# Fitting a Nanobody to a Helical Face of Ribosomal Protein bS20

A helical surface rich in lysine poses an awkward chemical problem: a binder must cover its small nonpolar patches while leaving the surrounding charges paired or in water. The small ribosomal subunit protein bS20 presented such a surface to a nanobody. All structures described here were predicted, and every change in binding was computed from them rather than measured.

Target sequence: MATHRSAEKRDRQNKKRRARNAAVKSQTKTEIKKVLAAVESKDGESSERALKAAVRVIKKAASKGVYHKNNASRKVSRLTRKVAALKKA

Starting nanobody: QVQLVETGGGLVQAGGSLRLSCVASGGTSDVFAMGWFRQAPGKERDFVAGILLSDGTTYYQDSVKGRFTISRDNAKNTVYLQMNSLKPEDTAVYYCKALSLDPYDDDAYYSVWGRGTLVTVSS

Backbone model:
């Protein structure tokens, strides 16, 4: 059984980790929304720039353990296909 | 589900101006982008302008840059399209579109269209 001081330390560390993870998830969602908006606007150049930024953020979030690697790969693949479909036109 | 109502269409002389409004209601908390498309008779629906609601980033079709301005009033859930220096080729039904997150798949979104408002520009 953890000591009282050890439980308090774990609680503070868990609160910090949850806050960091929430911030990283929020940033990731923001970058994904930029890709989707650019694709809907039929702007190939903006879509490519937004995709590159989103991929970097998604992969960084995965390396920090915010997303499992399989989830991150799925997010990247889905966004890449949406941008590729736009360029096909 | 989100519903969109466009207003502000009408008949205007070339060189004139119109301001379109699109009011969003019902379930608007997941809407993250809104925009305008237009459809001329016998043609496909084409993108005109869009806005990302979180940071106000705007997108414009090349043919309207410098003439049209998209803006928003988040308190009223309203997006505007100010159309200046109108040309006969701008004649179309203008549709508002909203993008919303899918509550069941955080990698997916859906879109909703308004009923459209007619803009006629005479020479």

Residues were numbered sequentially along each chain, without an antibody convention. Each variant was built on, and compared with, the best design so far, called the incumbent.

## 1. Ala108Thr and Tyr109Ala

Predicted affinity increased with Ala108Thr and Tyr109Ala, both in CDR3, the third binding loop. Tyr109 had rested against target Leu36, Glu40 and Lys82, hydrogen-bonding to Glu40, whereas alanine only grazed Leu36. Position 108, previously free, now brushed target Leu36 and Arg78. Binder Asp106 reached target Lys29, while binder Asp107 lost its salt bridge to target Lys75. The loop may have settled more comfortably, though the contacts did not clearly explain the gain. Both swaps were kept.

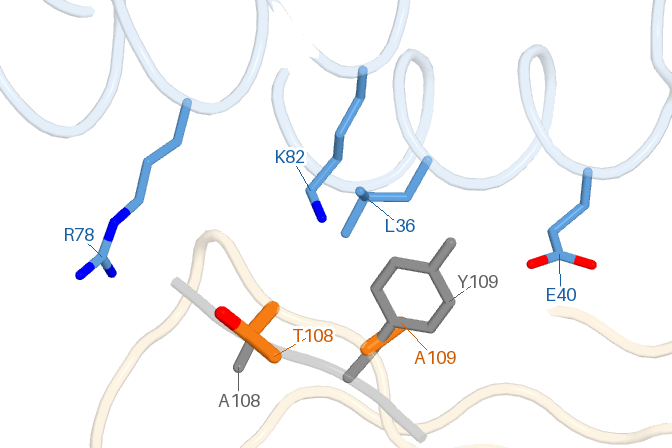
Tyr109Ala and Ala108Thr are shown with old side chains gray, new ones orange, and target Leu36, Glu40, Arg78 and Lys82 blue. In every panel, a dashed line is a polar contact in that particular model; some don't hold up in repeat predictions, and the text doesn't count them.

## 2. Phe32Asp and Tyr59Val

Phe32Asp in CDR1 and Tyr59Val in CDR2 made predicted binding far weaker. In the incumbent, Phe32 lay against target Lys33 and Leu36, and Tyr59 covered target Ala37, Ala38 and Ser41. The variant could not be placed reliably, plausibly because both rings had supplied important nonpolar surface.

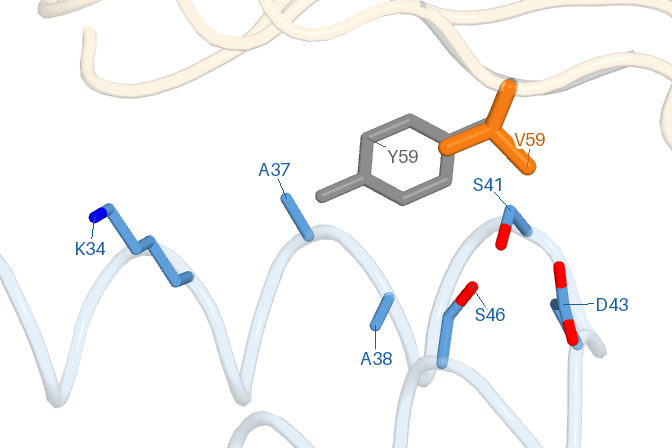
Tyr59Val is overlaid on the earlier pose, near target Ala37, Ala38 and Ser41.

## 3. Phe32Leu and Lys97Arg

Computed binding went down sharply with Phe32Leu and the CDR3 swap Lys97Arg. Lys97 had formed a salt bridge with target Glu40. Although leucine preserved hydrophobicity and arginine preserved charge, no dependable pose emerged, suggesting that shape mattered at one or both positions.

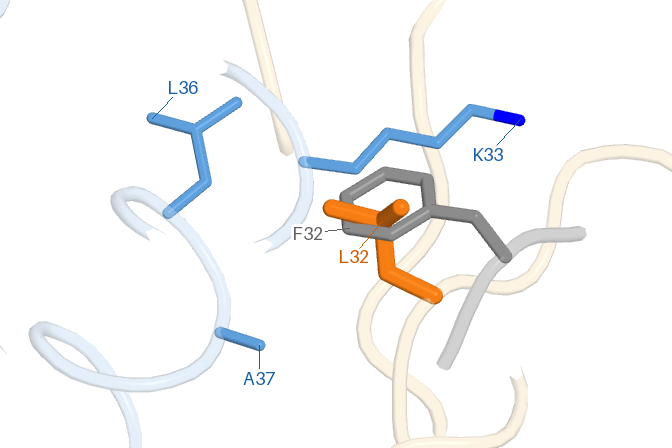
Phe32Leu appears beside target Lys33, Leu36 and Ala37.

## 4. Leu52Ile and Leu99Ile

Leu52Ile in CDR2 and Leu99Ile in CDR3 gave much lower predicted affinity. Leu52 had skimmed target Lys33, Lys34 and Ala37; isoleucine sat more firmly against the latter two. Position 99 still met target Glu40. These contacts left the loss unexplained, although isoleucine's branch near the backbone may have strained a loop.

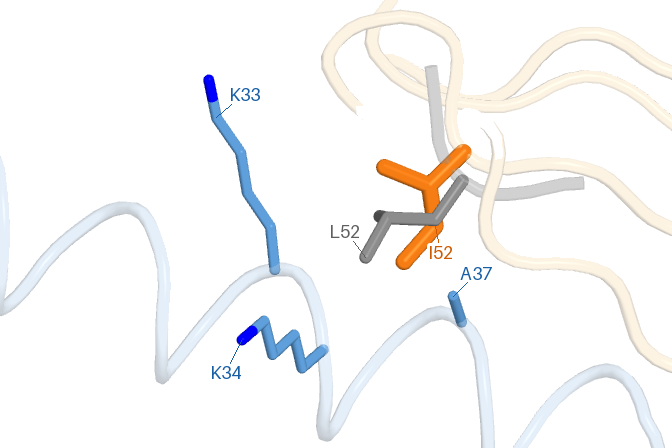
Leu52Ile is drawn with target Lys33, Lys34 and Ala37.

## 5. Phe32Pro and Leu99Trp

With Phe32Pro and Leu99Trp, predicted affinity decreased greatly. The original residues had adjoined target Lys33, Leu36 and Glu40, but the variant's placement was uncertain. Proline may have distorted CDR1, or tryptophan may have crowded Glu40.

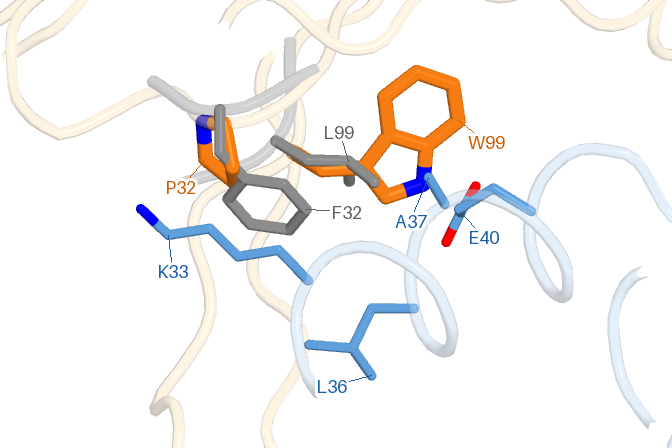
Leu99Trp and Phe32Pro are superimposed on the earlier pose, with target Lys33, Leu36 and Glu40.

## 6. Phe32Ile and Asp107Arg

Pairing Phe32Ile with Asp107Arg in CDR3 left predicted binding much weaker. The pose changed, taking position 32 from target Lys33 and Leu36 to Lys82. Asp107 had touched target Lys75 and paired with Arg78, whereas arginine found no lasting partner. Repulsion from this basic patch could have contributed, as could the missing ring.

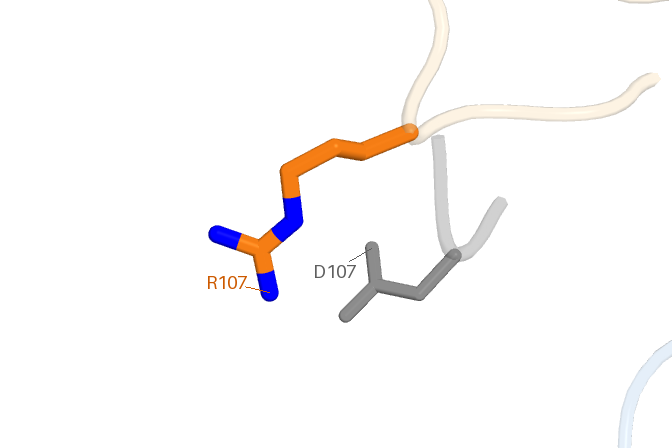
Asp107Arg is shown with the old binder laid onto the new pose and no target residue near enough to draw.

## 7. Leu52Tyr and Tyr59Glu

The CDR2 swaps Leu52Tyr and Tyr59Glu drove computed binding far down. Tyr52 lay along target Lys33 and Lys34 and hydrogen-bonded to the Thr30 backbone, while binder Ala109 settled against target Leu36. Glu59, however, left target Ala37 and Ala38, retained Ser41 and approached Asp43. Lost cover and like-charge repulsion probably outweighed the new contacts.

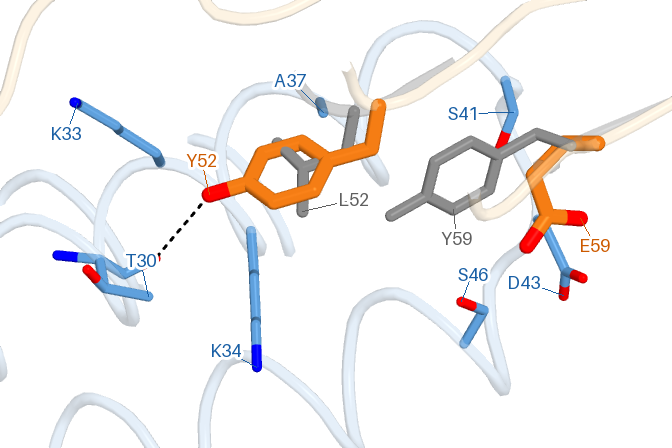
Tyr59Glu and Leu52Tyr appear with target Thr30, Lys33, Lys34, Ser41 and Asp43.

## 8. Phe32Ala and Tyr59Arg

Predicted affinity was far lower after Phe32Ala and Tyr59Arg. Without a trustworthy pose, the new contacts were unknown. Alanine was presumably too short to span target Lys33 and Leu36, and flexible arginine may have poorly replaced a ring over the target's alanines.

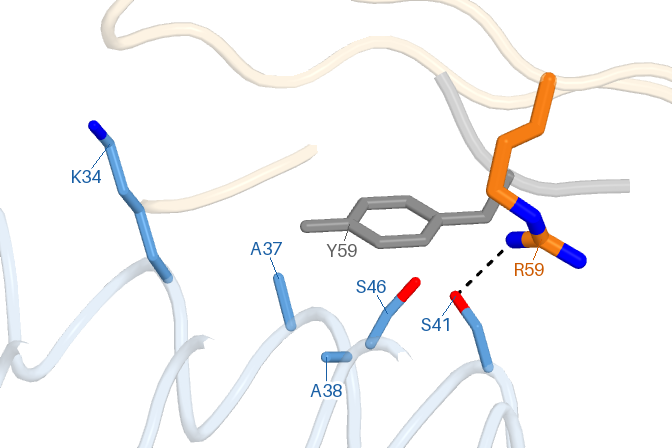
Tyr59Arg is shown near target Ala37, Ala38 and Ser41.

## 9. Phe32Glu and Leu99Phe

Phe32Glu with Leu99Phe produced a large decrease in predicted affinity. The binder's position was again unresolved. A carboxylate would suit target Leu36 poorly, even with Lys33 nearby, and a rigid ring at 99 might not fit beside target Glu40.

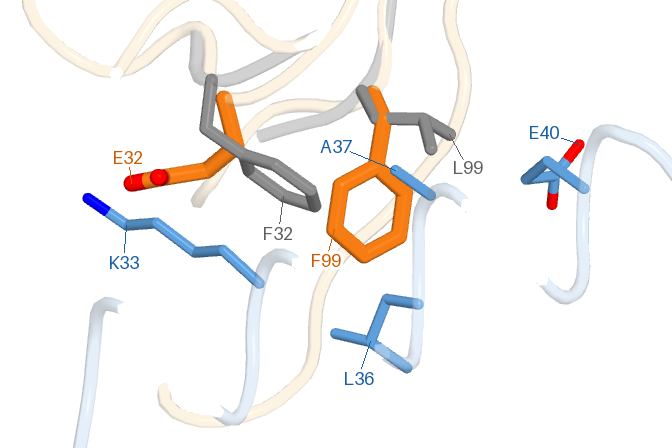
Phe32Glu and Leu99Phe are laid onto the earlier pose beside target Lys33, Leu36 and Glu40.

## 10. Leu52Tyr and Tyr59Leu

Predicted binding was weaker with Leu52Tyr and Tyr59Leu. Tyr52 leaned on target Lys33, but Leu59 lost the target's alanines and scarcely reached Ser41. The setback was milder than in variant 7, consistent with avoiding a negative charge near target Asp43. Variant 1 remained the incumbent.

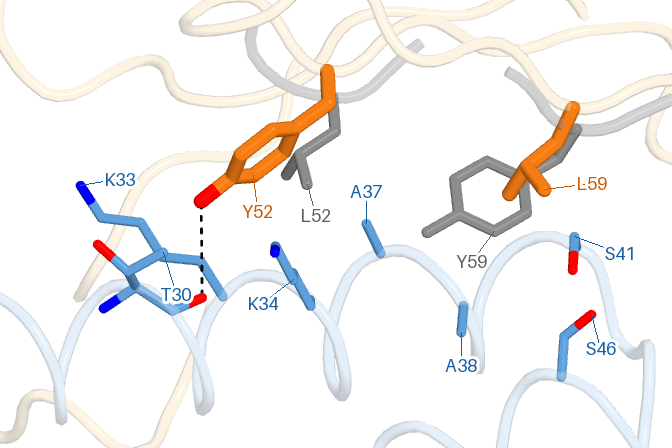
Tyr59Leu and Leu52Tyr are drawn with target Lys33, Ala37, Ala38 and Ser41.

## 11. Asp107Thr and Tyr110Val

Computed binding went up with the CDR3 swaps Asp107Thr and Tyr110Val. Threonine gave up the salt bridge to target Arg78, stayed against Lys75 and gained Leu79, a suitable neighbour for its methyl group. Binder Asp106 left target Lys29. Position 110 had no persistent contact before or after, but could have acted through loop shape, so neither swap earned sole credit. Both entered the incumbent.

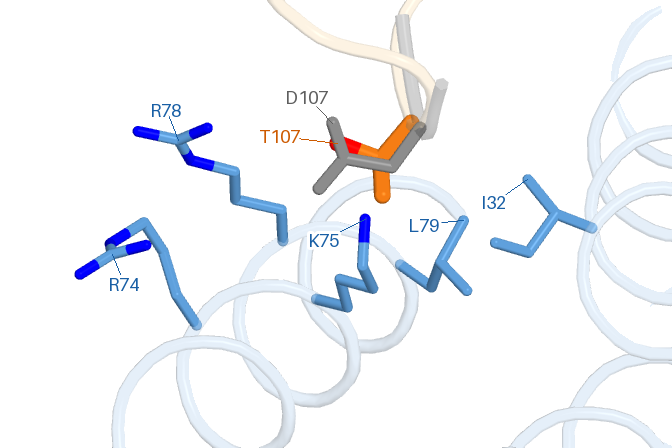
Asp107Thr appears among target Lys75, Arg78 and Leu79.

## 12. Lys97Asn and Leu101Trp

Lys97Asn and Leu101Trp, both in CDR3, sharply lowered predicted affinity. Tryptophan extended position 101's reach from target Lys33 to include Lys29, and binder Ala109 met target Leu36. Short, neutral Asn97, however, hardly reached target Glu40. Losing that salt bridge probably cost more than the added packing returned.

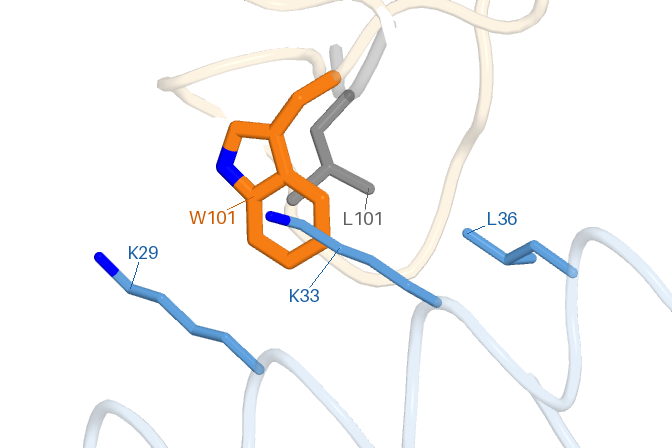
Leu101Trp is shown with target Lys29, Lys33 and Leu36.

## 13. Phe32Val and Asp55Glu

Much weaker predicted binding followed Phe32Val and the CDR2 swap Asp55Glu. Valine retained target Lys33 but lost Leu36, while position 55 exchanged a glancing contact with target Lys34 for a firmer one with Thr30. Target Lys33 gained binder Leu52 and lost Leu101, and binder Thr107 reached target Ile32. Uncovering Leu36 was a plausible cause amid these shifts.

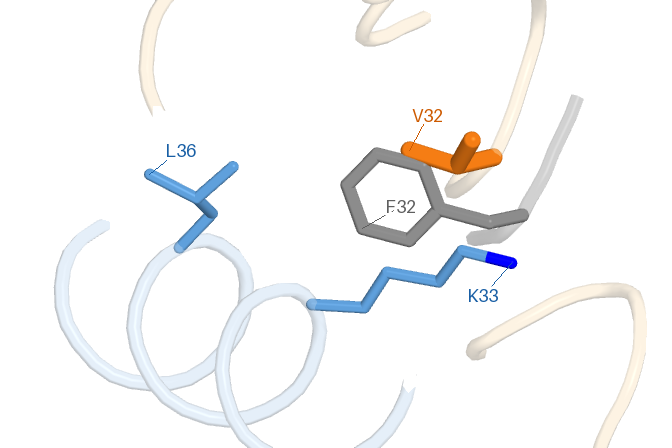
Phe32Val is drawn beside target Lys33 and Leu36.

## 14. Val31Ile and Ala33Tyr

The CDR1 swaps Val31Ile and Ala33Tyr gave higher predicted affinity. Neither original residue had consistently touched the target, nor did Ile31. Tyr33 lay against target Ala37 and Glu40 and hydrogen-bonded to Ser41, while binder Phe47 and Tyr59 gained target Lys42 and Asp43, respectively. The ring apparently filled unused space, although an indirect contribution from Ile31 remained possible. Both swaps were carried forward.

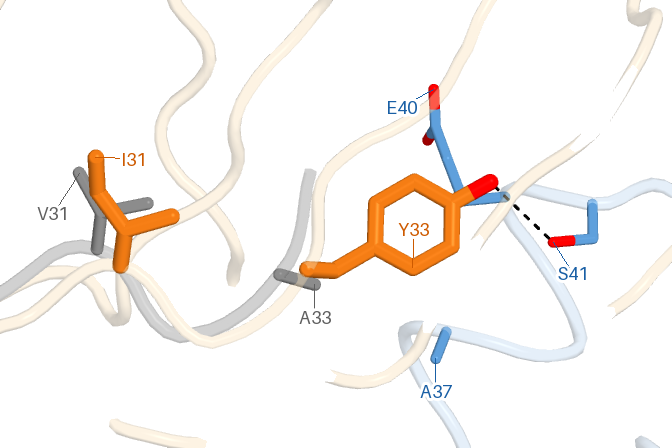
Ala33Tyr and Val31Ile appear with target Ala37, Glu40 and Ser41.

## 15. Tyr104Asp and Thr107Asp

Computed binding was essentially unchanged by Tyr104Asp and Thr107Asp in CDR3. Position 104 remained without a stable partner. Asp107 kept target Lys75 and Leu79 and restored the Arg78 salt bridge, whose benefit may have been offset by the cost of shedding water or by the other swap. The incumbent stood.

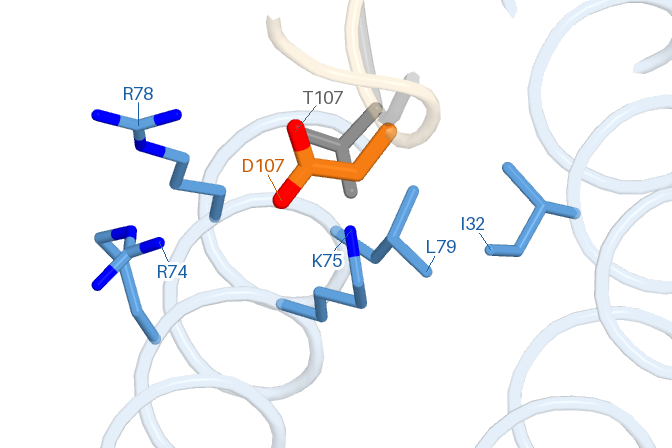
Thr107Asp is shown among target Lys75, Arg78 and Leu79.

## 16. Tyr33Gln and Leu52Tyr

Predicted affinity decreased with Tyr33Gln and Leu52Tyr. Glutamine still touched target Ala37 and hydrogen-bonded to Ser41, even adding a bond to the Ala37 backbone, but lost Glu40. Position 52 kept target Ala37 while trading Lys34 for Lys33. Either the missing ring at 33 or the added bulk at 52 could have been responsible.

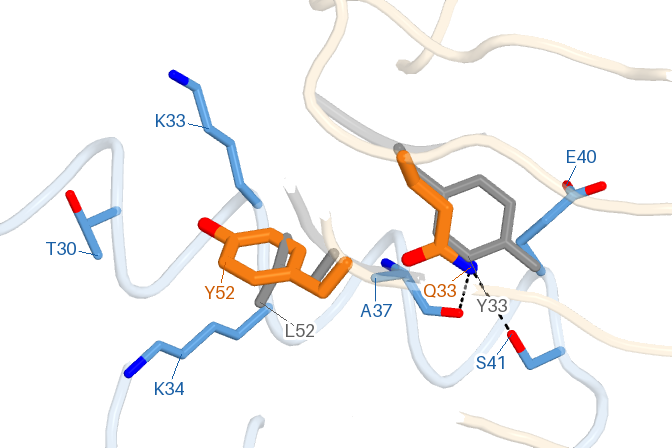
Tyr33Gln and Leu52Tyr are drawn with target Lys33, Lys34, Ala37, Glu40 and Ser41.

## What the predictions favored

Variant 14 was the best overall, with far stronger predicted binding than the start and a confidently modelled interface. It carried Val31Ile, Ala33Tyr, Asp107Thr, Ala108Thr, Tyr109Ala and Tyr110Val.

Final sequence: QVQLVETGGGLVQAGGSLRLSCVASGGTSDIFYMGWFRQAPGKERDFVAGILLSDGTTYYQDSVKGRFTISRDNAKNTVYLQMNSLKPEDTAVYYCKALSLDPYDDTTAVSVWGRGTLVTVSS

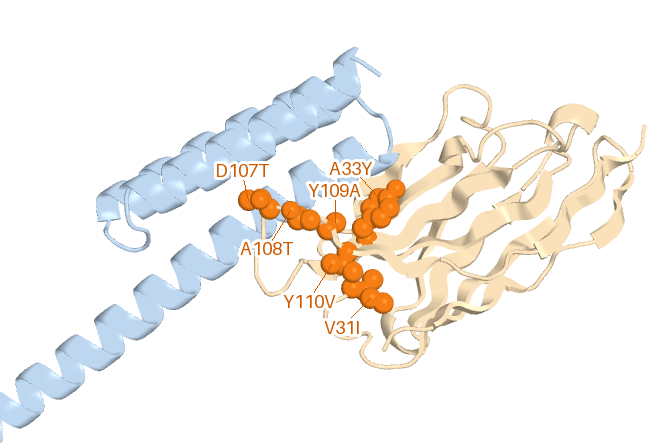
The final complex shows the target pale blue, the binder pale orange, and side chains differing from the start as orange spheres.

The predictions favored aromatic cover of the target helix: Phe32 over Lys33 and Leu36, and Tyr33 and Tyr59 around Ala37 and Ser41. Binder leucines 52, 99 and 101 and framework Phe37 and Phe47 completed the packing. Opposite charges were matched, with binder Lys97, Asp105 and Asp106 pairing with target Glu40, Arg78 and Lys75, respectively. Position 107 accepted threonine or aspartate, and 109 did not need a ring.

Because swaps came in pairs, individual preferences remained inferences. Within that limit, the predictions argued against replacing Phe32, Tyr59 or Lys97, reshaping the leucines at 52 and 99, or placing like charges together. They favored adding contacts while preserving the existing aromatic cover and the salt bridge to Glu40.